The target is the YlqD protein from Bacillota: MDSVTINRPVVIKVRVTDRYKKTVVAEVQKSVQRLELEVQQMELQNKKTTAIQNPEYAEKVKQQLDGQIQERLQKKQRLLEKIKAVGDLKPGTEVVHGRVDSLVELKVGDDWNKVMNVEILVEDGEVLEIKHSL

The starting nanobody, numbered sequentially rather than by an antibody scheme: QVQLVESGGGLVQPGGSLRLSCAASGFDLGIGAAGWYRQAPGKQRELVARFRTGSSANYADSVKGRFTISGDNAKNTVYLQMNSLKPEDTAVYYCNAEDGGFNVNSDDNDYWGQGTQVTVSS

All structures, and all verdicts on whether binding rises, falls or holds, are computed rather than measured.

Would the nanobody be predicted to bind better or worse after F27W+N103E?

Result: Neither, it should be similar. In CDR1, Trp27 loses Phe27's faint contact with target Arg99. In CDR3, Glu103 keeps Asn103's backbone hydrogen bonds to target Lys82 and His97, which may explain the tolerance. The starting design remains the incumbent, the best so far.

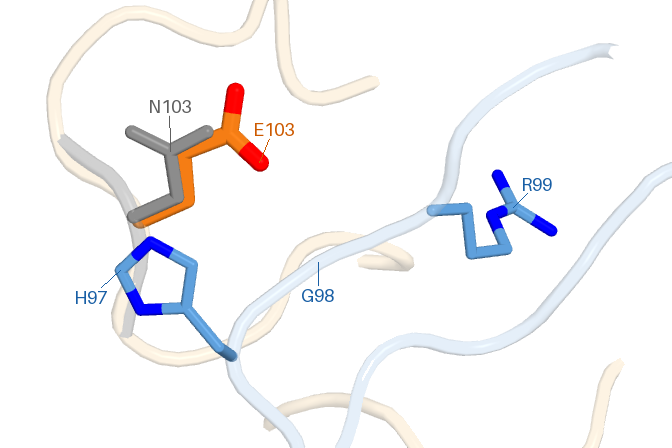
N103E beside target His97, Gly98 and Arg99, with the old side chain gray, the new one orange and the target blue. Only one of the repeated predictions is pictured each time, with dashes for its possible hydrogen bonds; the text goes by what most predictions agree on, which may be fewer bonds.

What would you expect R52K+G101Y+F102Y+N103F to do to binding?

Result: Probably weaken it. The mutant cannot be placed reliably, so its contacts are unknown. In the incumbent, CDR3 residues 102 and 103 pair with the target strand at Val96 and His97. Three consecutive aromatics may disturb that pairing, but no single mutation can be blamed.

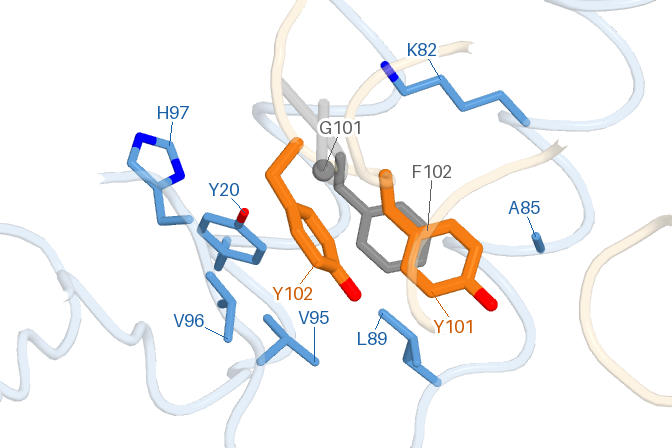
F102Y and G101Y with target Lys82, Leu89, Val95, Val96 and His97.

Does R52Y+N103D help or hurt predicted binding?

Result: It helps, and this mutant becomes the incumbent. In CDR2, Arg52 sits near the similarly charged target Lys82, whereas Tyr52 rests against Lys82 and Ala85 on the target helix. Trading repulsion for packing plausibly contributes, though the mutations are not tested separately. Asp103 keeps the backbone pairing with target His97 but loses the bond to Lys82.

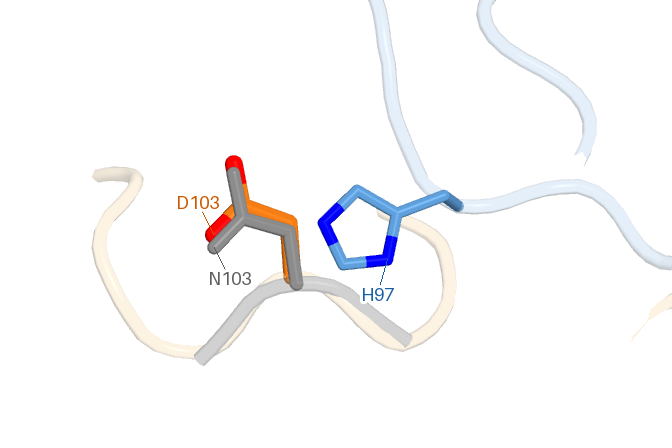
N103D beside target His97.

Would modelled binding be better or worse after R50I+Y52F+D103R+D108V?

Result: Neither, so the incumbent stays. In CDR2, Ile50 removes a positive charge near target Arg78, and both it and Phe52 lie against target Glu81. Arg103 hydrogen-bonds to the backbone of target Arg99, but the binder's Phe102 loses its backbone bond to target His97. Gains and losses may cancel.

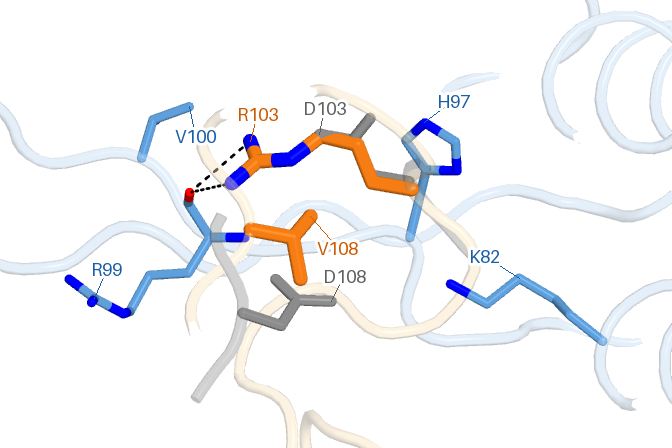
D103R and D108V with target Lys82, His97 and Arg99.

What, if anything, should S56G+A57G+N58L+N96R do to predicted affinity?

Result: Probably weaken it. In CDR2, Gly56 gives up serine's hydrogen bond to target Asp88, although Leu58 adds contact with target Ala85. In CDR3, Arg96 presses a positive charge against target Arg78. Repulsion, the lost bond and a floppier glycine-rich loop could all contribute.

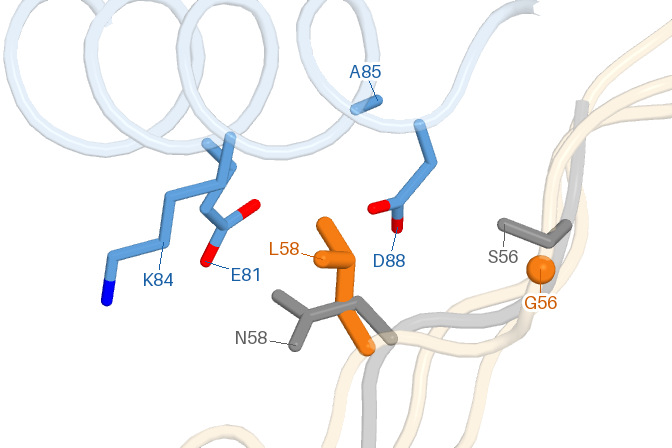
N58L and S56G with target Glu81, Lys84, Ala85 and Asp88.

Is T53S+D99Q+N105K expected to help or hurt?

Result: It helps, and all three mutations are carried forward. In CDR2, Thr53 only grazes target Val95, while the smaller Ser53 settles against target Val96. Neither Gln99 nor Lys105 in CDR3 makes a lasting contact, and binder Ser55 and Ser56 lose hydrogen bonds. A closer fit against the strand is one possible explanation.

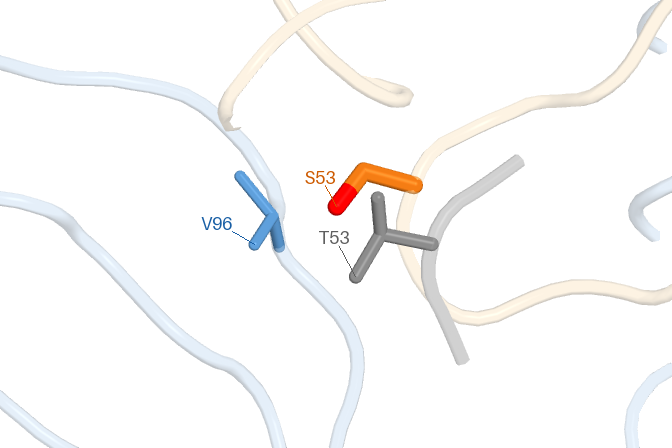
T53S beside target Val96.

Would the nanobody be expected to bind better or worse after D28T+D110E?

Result: Neither, and the incumbent is kept. In CDR3, Glu110 preserves aspartate's salt bridge to target Arg78 and adds some packing, suggesting that either acid serves. Thr28 in CDR1 merely brushes target Pro9.

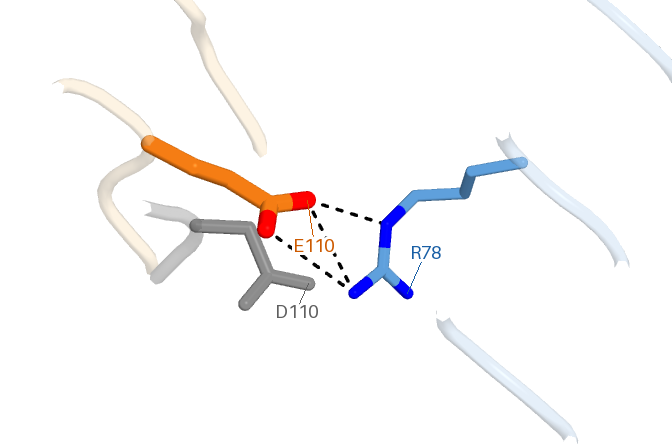
D110E beside target Arg78.

What effect on binding would you predict for E98D+D110E?

Result: Probably none. Glu110 again pairs with target Arg78. The shorter Asp98 in CDR3 loses the salt bridge to target Lys82, and binder Gly101 loses its backbone bond to target His97. The contacts do not explain why these losses cost so little.

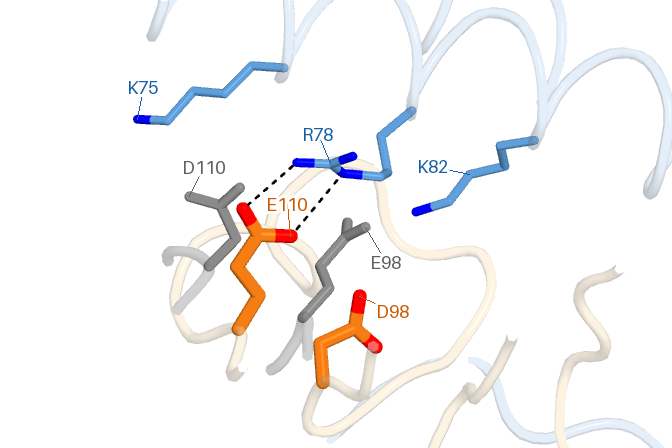
D110E and E98D with target Lys75, Arg78 and Lys82.

Does I31Y+D108T help or hurt computed binding?

Result: Neither. Tyr31 in CDR1 leans on target Val11 and Arg99 just as isoleucine does, so the ring reaches no new partner. CDR3 residue 108 stays at the fringe, scarcely meeting target Lys75 in either form.

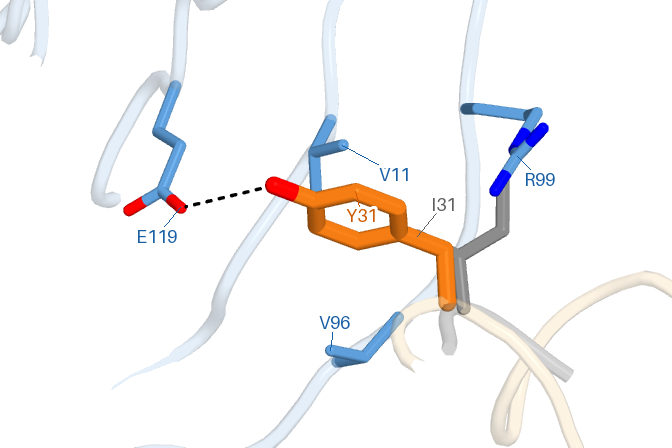
I31Y with target Val11, Val96, Arg99 and Glu119.

Would predicted binding be better or worse after R50S+S53T?

Result: Worse, apparently. Ser50 removes a like charge near target Arg78 but hardly reaches target Glu81. Restoring Thr53 gives up serine's fit against target Val96, and binder Gly101 loses its backbone bond to target His97. This fits a preference for serine at 53, though losing Arg50 may also matter.

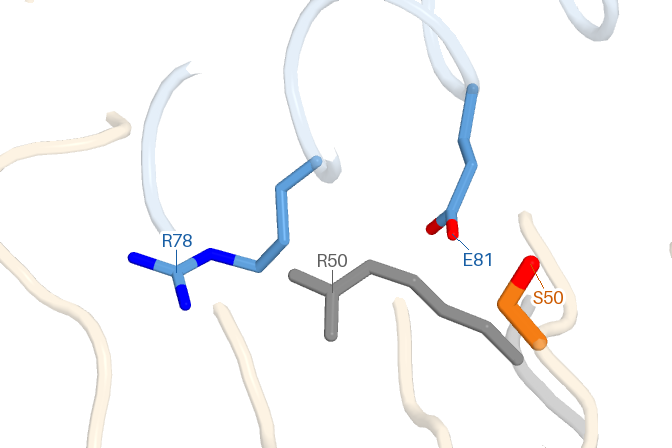
R50S with target Arg78 and Glu81.

What would you expect S55G+S56V to do to the strength of binding?

Result: Probably strengthen it, making this the incumbent. Ser56 has no stable partner at this stage, whereas Val56 nestles against target Ala85, Asp88 and Leu89, where the helix ends. Binder Ser53 also gains a hydrogen bond to the backbone of target Val96. Covering this partly hydrophobic patch likely helps, and Gly55, without contacts of its own, may let CDR2 adjust.

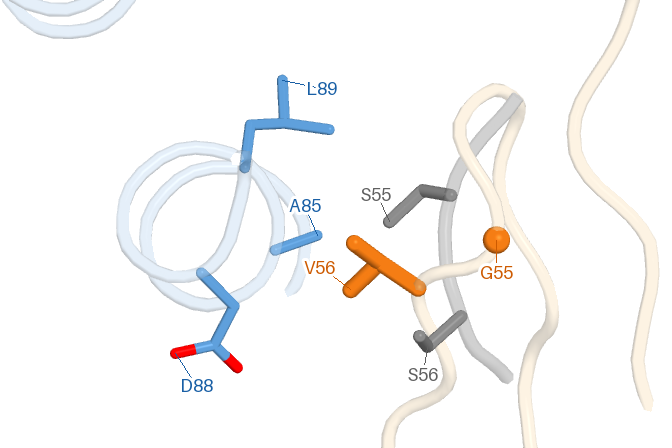
S56V and S55G with target Ala85, Asp88 and Leu89.

Is D28S+Y52R+V56K+D103F predicted to help or hurt?

Result: It hurts, and the binder shifts on the target. Lys56 abandons the patch that valine covers, and Phe103 loses the backbone pairing with target His97. Arg52 forms a salt bridge with target Glu81 but no longer lies against Lys82. The new charge pair apparently cannot offset these losses.

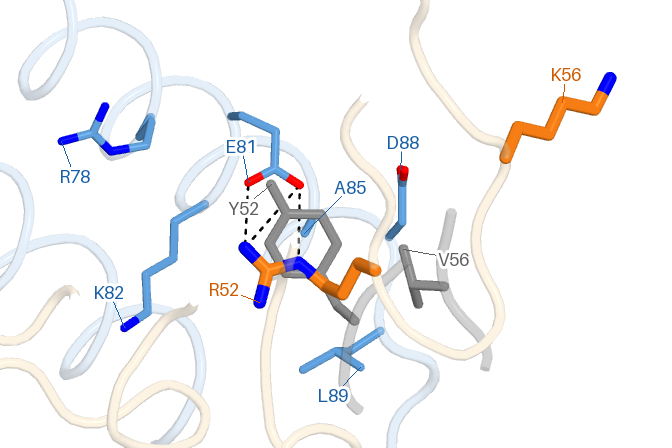
Y52R and V56K with target Glu81, Lys82, Ala85, Asp88 and Leu89.

Would computed binding be better or worse after Q99W+F102Y?

Result: Neither, it should be similar. Tyr102 keeps phenylalanine's contacts with target Val86, Leu89 and Val95, along with its backbone bonds to the strand, so this site seems to accept either ring. Trp99 only skims target Arg99. The incumbent stays.

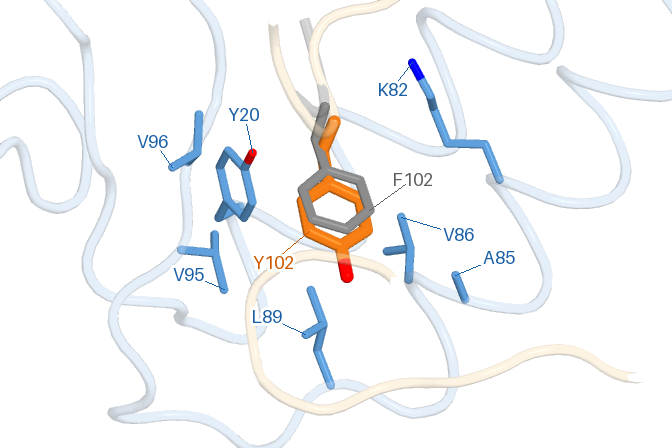
F102Y among target Ala85, Val86, Leu89, Val95 and Val96.

What should S53L+G101K do to modelled affinity, if anything?

Result: Probably weaken it greatly. No dependable binding arrangement emerges. In the incumbent, Ser53 fits against target Val95 and Val96, while Gly101 bonds through its backbone to target Lys82 and His97. Larger side chains may lack room there, though either mutation could be responsible.

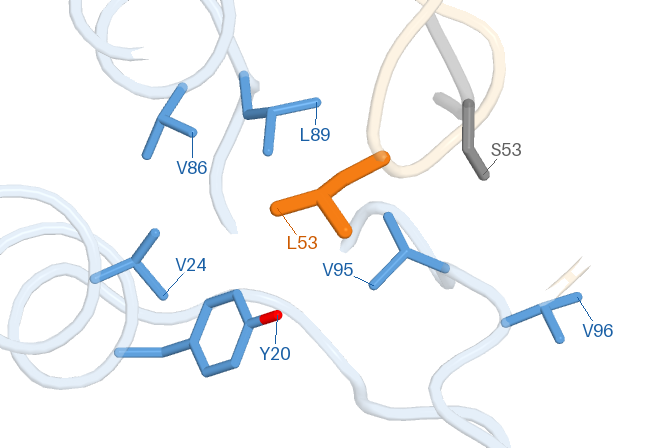
S53L with target Val86, Leu89, Val95 and Val96.

Does Y52F+V56I+N58K+E98D help or hurt predicted binding?

Result: It helps, and the mutant takes over as incumbent. Phe52 extends the ring's contacts to target Glu81, and Ile56 covers the same patch as valine. Lys58 trades asparagine's hydrogen bonds for packing along target Lys84 and Ala85 and a salt bridge to Asp88. Asp98 pairs with target Arg78 instead of Lys82. Y52F and E98D each appear in earlier neutral mutants, which hints at a role for Lys58 or Ile56 without isolating either.

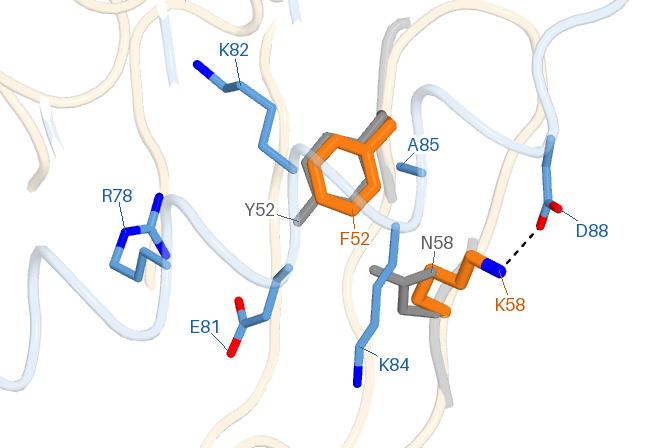
Y52F and N58K with target Glu81, Lys82, Lys84, Ala85 and Asp88.

Would the nanobody be predicted to bind better or worse after F52Y+D103G+V104L+D110E?

Result: Worse, apparently. Tyr52 loses contact with target Glu81, and Gly103 keeps its backbone bonds but has no side chain to lay against target His97. Leu104 still meets target Glu27 and Val28 but, unlike valine, misses Ser31. Since D110E is tolerated in earlier mutants, the lost packing is the likelier cause.

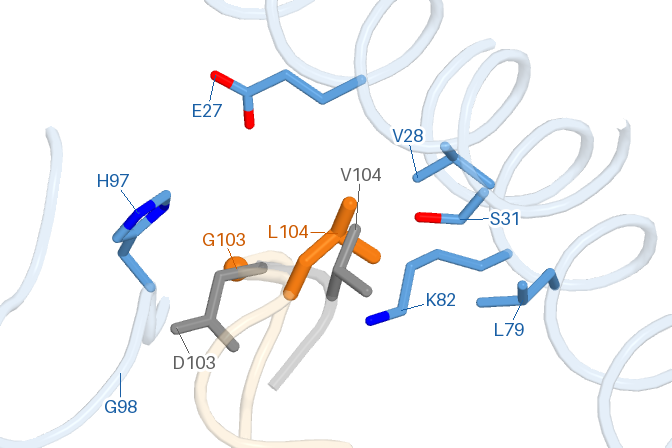
V104L and D103G with target Glu27, Val28, Ser31, Lys82 and His97.

The best design overall carries R52F+T53S+S55G+S56I+N58K+E98D+D99Q+N103D+N105K. It has a confidently modelled interface and is predicted to bind far better than the start: QVQLVESGGGLVQPGGSLRLSCAASGFDLGIGAAGWYRQAPGKQRELVARFFSGGIAKYADSVKGRFTISGDNAKNTVYLQMNSLKPEDTAVYYCNADQGGFDVKSDDNDYWGQGTQVTVSS

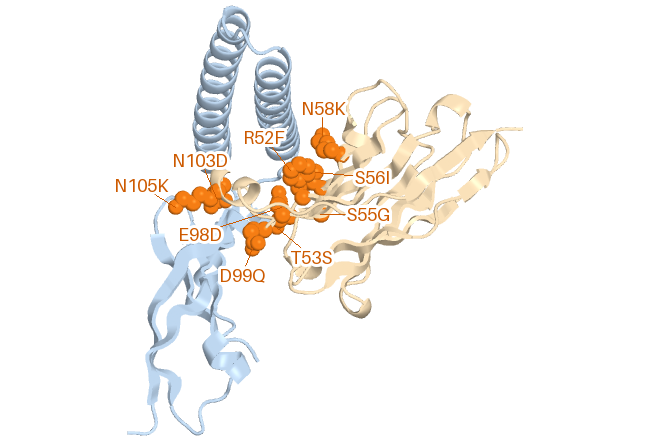
The final complex, with the target pale blue, the binder pale orange and side chains that differ from the start as orange spheres.

What does this target want from a binder?

The predictions favor a CDR3 whose backbone at 102 and 103 pairs with target Val96 and His97. Phenylalanine or tyrosine at 102 suits target Val86, Leu89 and Val95, while Val104 meets the helix bearing target Val28. Position 103 accepts various polar side chains.

In CDR2, they favor an aromatic ring at 52, serine at 53, valine or isoleucine at 56, and lysine at 58 facing target Asp88. Binder acids at 98, 107 and 110 complement the basic patch formed by target Arg78 and Lys82.

They disfavor added bulk at 53 or 101, positive charge at 52, 56 or 96, and glycine or phenylalanine at 103. Because every mutant combines mutations, these single-position preferences remain inferences.